Client: The target is a DUF2285 domain-containing protein from Paracoccus.

Its sequence: MQRLPLIENREPAMAREFQDQPPAGDEPTSYDKEQLTLYLRLLDADRDGAGWQEAFEIIFGIDPSEHPERAEKVFTSHLDRAKWLASSGYLELLIAGRG

The starting minibinder: SLEEIIEMIEEMIEALAKAMEGGDGDSEKVAEKAERLLDAAEEFVEAAKKKEDDEDDEEMIEIVIMLLFVLMVRIRRVRRRRRRRQ

Predicted complex (target, then binder):
Amino acid sequence: MQRLPLIENREPAMAREFQDQPPAGDEPTSYDKEQLTLYLRLLDADRDGAGWQEAFEIIFGIDPSEHPERAEKVFTSHLDRAKWLASSGYLELLIAGRG
Amino acid sequence: SLEEIIEMIEEMIEALAKAMEGGDGDSEKVAEKAERLLDAAEEFVEAAKKKEDDEDDEEMIEIVIMLLFVLMVRIRRVRRRRRRRQ
């Protein structure tokens, strides 16, 4: 078929280059902008009630079993960031980008 | 223009939020309009990205992409609620 949604079909390699936690802050970062596909997938998994370990392996492409406490922190910090970004964080980008 | 597209998406995000809070029967119609806007905006952004001669457009494109992310999340939230009736 042809290429479709900008975010769902964005480069998969970006989903594998991640930090243990998204940079903190009250404004969207360049990291957040690069990880929108990952964030969308996390929000989809959360909406569907998927277990975090299964979702982590599918979305991040890494087996969580070697370091499960670290993997869970990666998962929850990114999911929390995604929820914030989609609910209110994007507004800060609009304010900063509009002079 | 990219600025006009940004304003249209902002208005649609608000409309989706109100449709979910209101709980009336029009939320699916709003979601359908939002999907059409999403598709049109994605095509516009792809065309704008192929011209690489304006750095100001790059900043606006990033804003549009963020808004499209939010729009997608809101549309999927509306459609998940409706899925139980199907």
């Amino acid at each position: 078929m042809q290429r479709l949604p900008l975010i769902e079909n964005r480069e998969p390699a970006m989903a594998r280059e991640f930090q243990d936690q998204p940079p903190a802050g009250d404004e969207p970062t360049s990291y957040d902008k690069e990880q929108l596909t990952l964030y969308l997938r996390l929000l989809d998994a959360d909406r569907d009630g998927a277990g975090w370990q299964e979702a982590f392996e599918i979305i991040f492409g890494i087996d969580p079993s070697e370091h499960p406490e670290r993997a869970e922190k990666v998962f929850t910090s990114h999911l929390d960031r995604a929820k914030w970004l989609a609910s209110s964080g994007y507004l800060e980008l609009l304010i900063a980008g509009r002079g | 223009s990219l600025e006009e597209i940004i304003e249209m998406i902002e208005e649609m995000i608000e409309a989706l939020a109100k449709a979910m809070e209101g709980g009336d029967g029009d939320s699916e119609k709003v979601a359908e309009k939002a999907e059409r806007l999403l598709d049109a905006a994605e095509e516009f952004v792809e065309a704008a990205k192929k011209k690489e001669d304006d750095e100001d457009d790059e900043e606006m494109i990033e804003i549009v992409i963020m808004l499209l992310f939010v729009l997608m999340v809101r549309i999927r939230r509306v459609r998940r609620r409706r899925r139980r009736r199907q």

Consultant: No affinity measurements support what follows; the structures and outcomes alike are computed predictions.

Client: What happens with L68A, V70S, R76K and R80H, all in the binder's third helix?

Consultant: This mutant ranks far lower than the start, our initial reference, and has no reliable pose. Binder Val70 originally rests on target Tyr90, while Leu68 only grazes the target. Binder Arg76 forms salt bridges with target Glu8 and Asp44, and Arg80 with Asp48. Either lost hydrophobic bulk or altered charge pairing could be responsible.

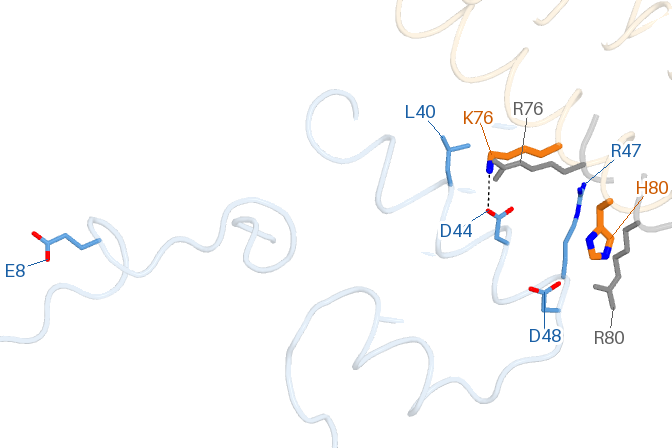
R76K and R80H near target Glu8, Asp44, Arg47 and Asp48, with old side chains gray, new ones orange and target residues blue. The close-ups each come from a single predicted structure, whose polar contacts are dashed; the text counts only contacts that most of the models share.

Client: How about A31I in the second helix with I65M in the third?

Consultant: The pair is expected to enhance affinity, and both edits enter the reference. Binder Ile65 only brushes target Leu36, whereas Met65 lies against Leu6 and Ile7 in the target's N-terminal loop. A longer, flexible side chain plausibly reaches that hydrophobic patch better. Binder position 31 has no lasting contact either way, though an indirect contribution remains possible.

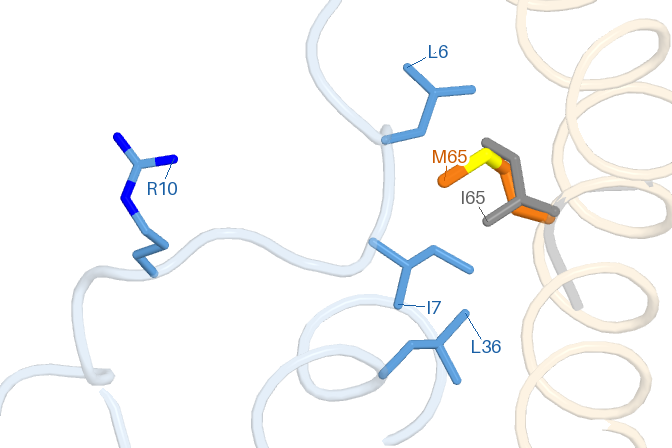
I65M beside target Leu6, Ile7, Arg10 and Leu36.

Client: And F69I with R76F, both in the third helix?

Consultant: The mutant is much less likely to bind, by the model. Binder Phe69 sits among target Leu36, Tyr39, Leu40, Leu43, Leu85 and Ala86. With Ile69 the binder adopts another pose, touching Leu40, Ala86 and Leu91. Binder Phe76 cannot replace arginine's salt bridges and finds no stable partner. Both a poorly filled pocket and lost charge pairing may matter.

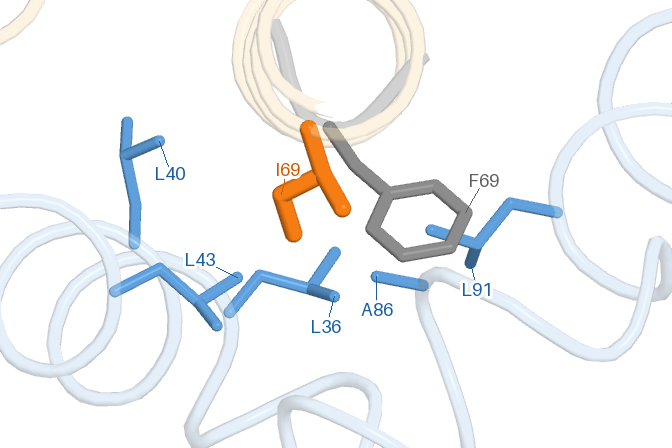
F69I with target Leu36, Leu40, Leu43, Ala86 and Leu91, the old binder overlaid on the new pose.

Client: What do D39A in the second helix and R77V in the third do?

Consultant: The ranking is essentially unchanged, so the reference stays. Binder Asp39 has only a glancing contact with target Arg3, which alanine gives up. Binder Val77 settles against target Arg47, which Arg77 hardly reaches. These seem to be small exchanges at the rim.

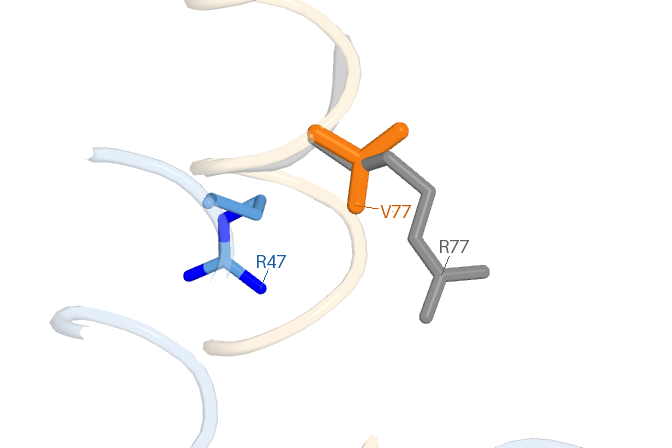
R77V next to target Arg47.

Client: Suppose the third helix takes L67N, F69N and V70R.

Consultant: That is expected to reduce affinity sharply, and no dependable pose emerges. In the reference, binder Leu67 covers target Tyr90 and Leu94, Val70 also meets Tyr90, and Phe69 fills its pocket. Burying polar or charged groups there would mean shedding water with few partners in return, a likely reason for the drop.

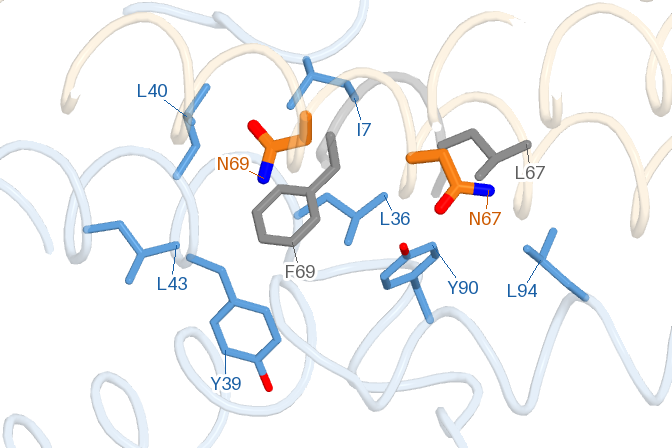
F69N and L67N overlaid on the earlier pose, near target Leu36, Tyr39, Leu40, Tyr90 and Leu94.

Client: What about E10Q in the first helix, plus F69S and R74T?

Consultant: This mutant ranks far lower, with its placement unresolved. Binder Glu10 normally leans on target Leu94, and Arg74, in the third helix, hydrogen-bonds to the backbone of target Ala86. Threonine is probably too short for that bond, and serine would leave Phe69's pocket largely empty. Their shares cannot be separated.

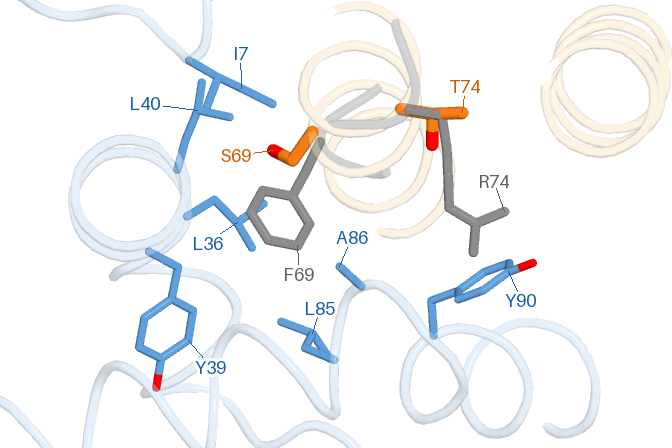
F69S and R74T overlaid on the earlier pose, near target Leu36, Tyr39, Leu40, Ala86 and Tyr90.

Client: How do E42V, E46F, E62D and M66N fare?

Consultant: By the model, binding becomes far less likely, and there is no trustworthy pose. The reference's second-helix Glu42 and Glu46 lie against target Leu6. In its third helix, Glu62 pairs with target Lys33, and Met66 nestles among Pro28, Leu36, Leu85, Tyr90 and Leu93. Polar asparagine looks ill suited to that hollow, and shorter aspartate may struggle to reach the lysine.

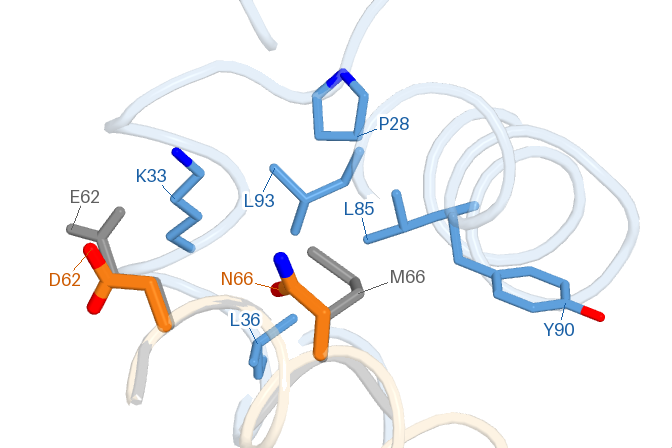
M66N and E62D overlaid on the earlier pose, near target Lys33, Leu36, Leu85, Tyr90 and Leu93.

Client: What if E52Y, in a binder loop, accompanies R76K and R80H?

Consultant: The mutant ranks higher and becomes the reference. Binder Lys76 keeps the salt bridges to target Glu8 and Asp44, and trades packing on Leu40 for Arg47. Binder His80 gives up the Asp48 bridge but stays against Arg47, perhaps with less repulsion. Binder position 52 remains off the interface, so the contacts do not clearly explain the gain. Since R76K and R80H are tolerated here, suspicion for the first mutant shifts toward L68A and V70S.

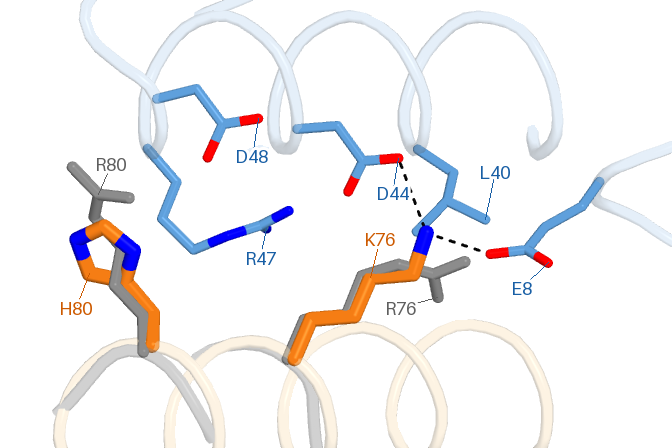
R76K and R80H with target Glu8, Leu40, Asp44, Arg47 and Asp48.

Client: Where do K49Q, M66L and I75V lead?

Consultant: To a lower ranking. Binder Leu66 retains target Leu85, Tyr90 and Leu93 but loses Leu36, suggesting that branched leucine spans the hollow less well than methionine. In the binder's second helix, Gln49 removes a positive charge near target Arg10, and third-helix position 75 has no regular contact before or after.

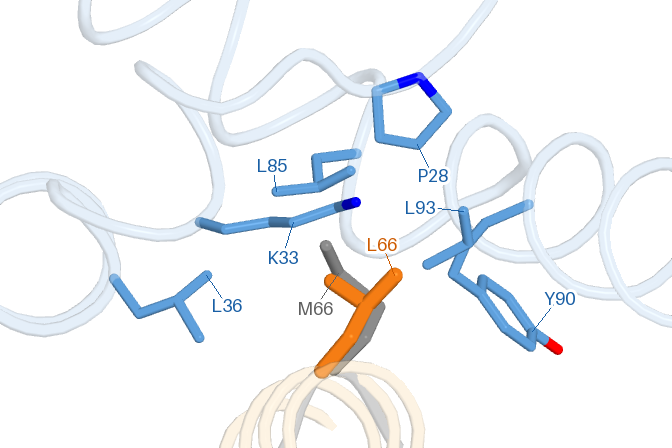
M66L among target Leu36, Leu85, Tyr90 and Leu93.

Client: And E46A, K49Q and R74A together?

Consultant: They are expected to reduce affinity. Binder Ala46 loses target Leu6, Gln49 is clear of Arg10, and Ala74 cannot hydrogen-bond to the Ala86 backbone. Binder Met65 also leaves target Leu6 and Ile7, while the first helix picks up Leu91, Ile95 and Arg98. Those additions apparently do not repay the weaker hold on the target's loop and backbone.

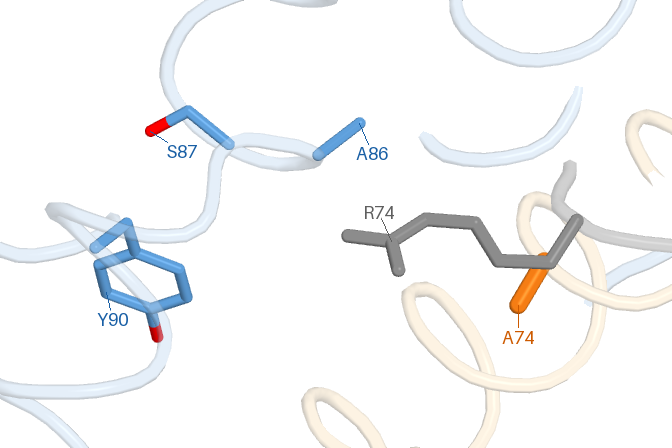
R74A near target Ala86, Ser87 and Tyr90.

Client: What comes of I63Y, M65K and M66I in the third helix?

Consultant: The model finds this mutant less likely to bind. Binder Tyr63 extends beyond target Leu93 to Leu94 and Arg98, but charged Lys65 gives up the close fit against Leu6 and Ile7. Binder Ile66 swaps target Leu36 and Leu85 for Pro28 and Lys33, and Glu62 loses its salt bridge. Hydrophobic coverage seems to be traded for less useful contacts at the edge.

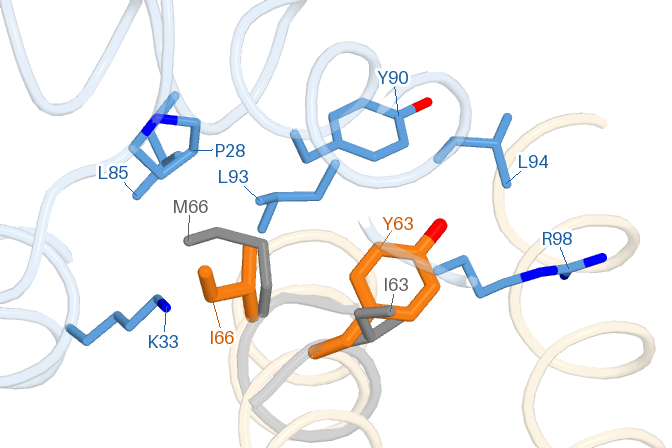
M66I and I63Y with target Pro28, Lys33, Leu85, Leu93, Leu94 and Arg98.

Client: How does the set A17R, K49Q, D53I and R77D do?

Consultant: It is more likely to bind, by the model, and all these edits join the reference. Binder Asp77 forms a salt bridge with target Arg47, where the earlier arginine offered a like charge, and His80 gains a hydrogen bond to that residue's backbone. Binder Gln49 skims target Leu6 and avoids lysine's clash of charge with Arg10, while first-helix Arg17 and loop Ile53 make no persistent contact. The new charge pair is an appealing explanation, but it is not isolated; K49Q also appears in lower-ranking mutants.

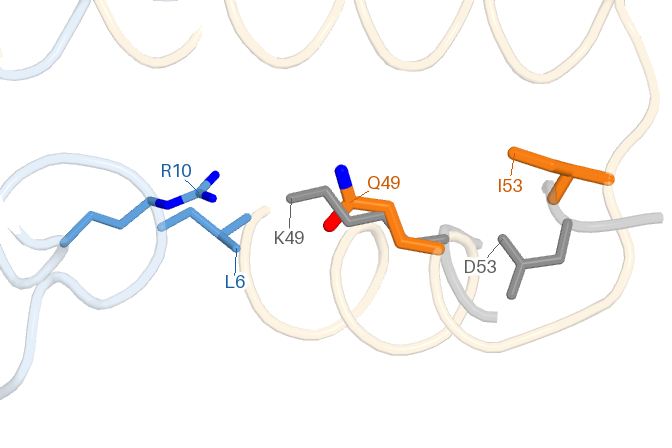
K49Q and D53I with target Leu6 and Arg10.

Client: What about E10S and I13D in the first helix, with E46D and K76Y?

Consultant: A large reduction in affinity is expected. Binder Tyr76 forfeits the salt bridges to target Glu8 and Asp44 and scarcely reaches Arg47. Binder Ser10 loses target Leu94, Asp46 loses Leu6, and Asp13 puts a charge against hydrophobic Leu91. As with Phe76, an aromatic ring seems a poor answer to the acidic patch, although other edits accompany both.

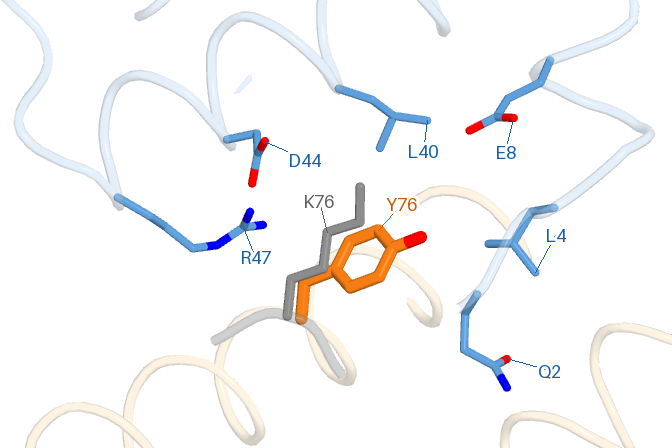
K76Y near target Glu8, Leu40, Asp44 and Arg47.

Client: And I9Q, E42D, M66L and R74A?

Consultant: This mutant ranks lower. Binder Asp42 keeps target Pro5 but loses Leu6, and Ala74 again lacks the backbone bond. Binder Leu66 now holds target Leu36 and Leu85 while losing Tyr90 and Leu93, so in both its mutants leucine covers only part of methionine's site. First-helix position 9 stays out of contact.

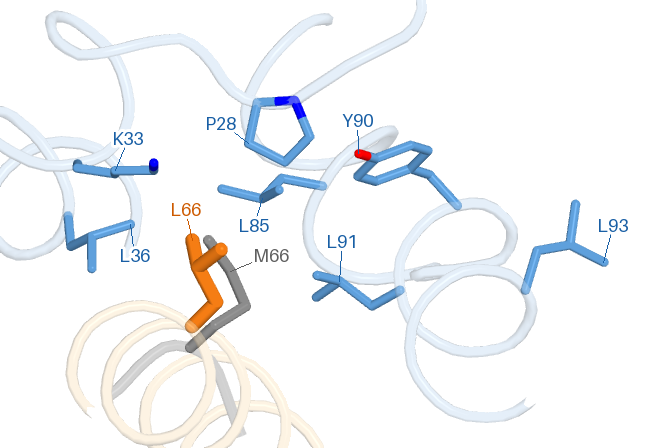
M66L among target Pro28, Lys33, Leu36, Leu85, Tyr90 and Leu93.

Client: What happens with E42R, F69I and R74K?

Consultant: The ranking falls steeply, and the binder docks differently. Its Arg42 leaves target Pro5 and Leu6 to pair with Asp44, close to positive Arg47, and Lys74 exchanges the Ala86 backbone for Glu92. Binder Ile69 touches target Leu43, Ala86 and Leu91. Both Ile69 mutants change pose, which suggests that the phenylalanine ring helps fix the binder's position.

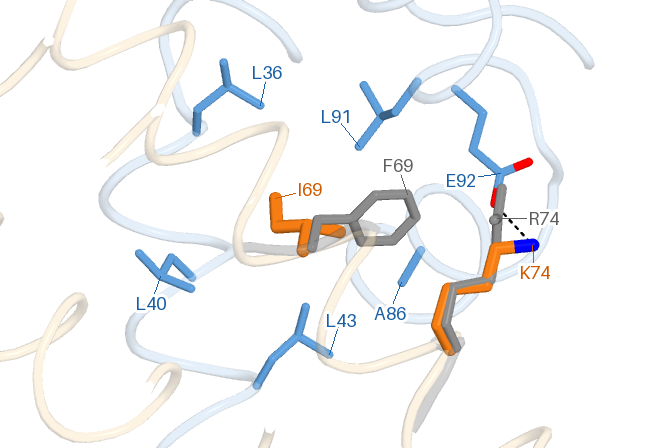
F69I and R74K with target Leu43, Ala86, Leu91 and Glu92, the old binder overlaid on the new pose.

Client: How about E42D, E46A, V70G and R74A?

Consultant: These are expected to reduce affinity greatly. Binder Asp42 retains target Pro5 and Leu6, but Ala46 and Gly70 pull back from Leu6 and Tyr90 respectively, and Ala74 loses the Ala86 bond. Glycine may also destabilize the third helix. New hydrogen bonds from binder Arg17 to target Ser87 and Tyr90 evidently do not compensate.

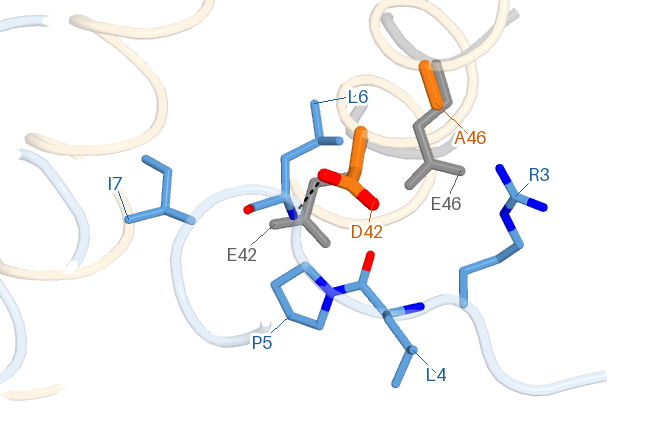
E42D and E46A beside target Arg3, Leu4, Pro5, Leu6 and Ile7.

Client: Which design comes out best overall?

Consultant: The one carrying A17R, A31I, K49Q, E52Y, D53I, I65M, R76K, R77D and R80H. It ranks far higher than the start, with a confidently predicted interface.

Its sequence: SLEEIIEMIEEMIEALRKAMEGGDGDSEKVIEKAERLLDAAEEFVEAAQKKYIDEDDEEMIEIVMMLLFVLMVRIKDVRHRRRRRQ

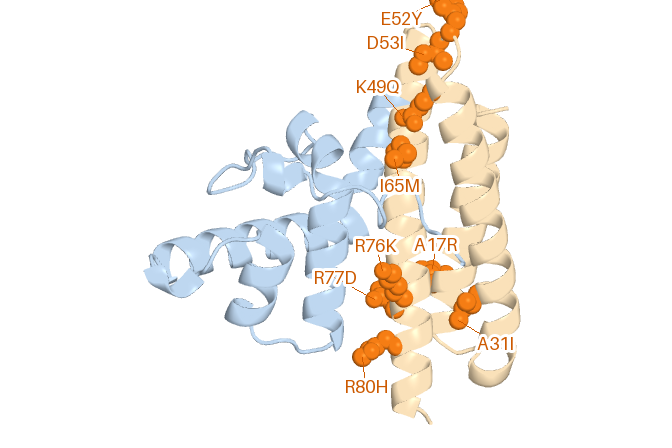
The final complex, with the target pale blue, the binder pale orange and side chains that differ from the start as orange spheres.

Client: So what does this target want from a binder?

Consultant: The predictions favor a hydrophobic face on the binder's third helix: aromatic Phe69 in the pocket around target Leu40 and Leu43, flexible Met66 spanning Leu36 to Leu93, and Leu67 and Val70 against Tyr90. Binder Met65, with the long side chains of Glu42 and Glu46, covers the target's loop around Leu6.

Around that core, they favor complementary polar groups on the binder: lysine or arginine at 76 for target Glu8 and Asp44, Asp77 and His80 for Arg47, Glu62 for Lys33, and Arg74 for the Ala86 backbone.

They disfavor polar or smaller residues in the core, branched replacements for Met66, aromatics at 76 and trimming Arg74. Because the edits come in groups, each single-position preference remains an inference.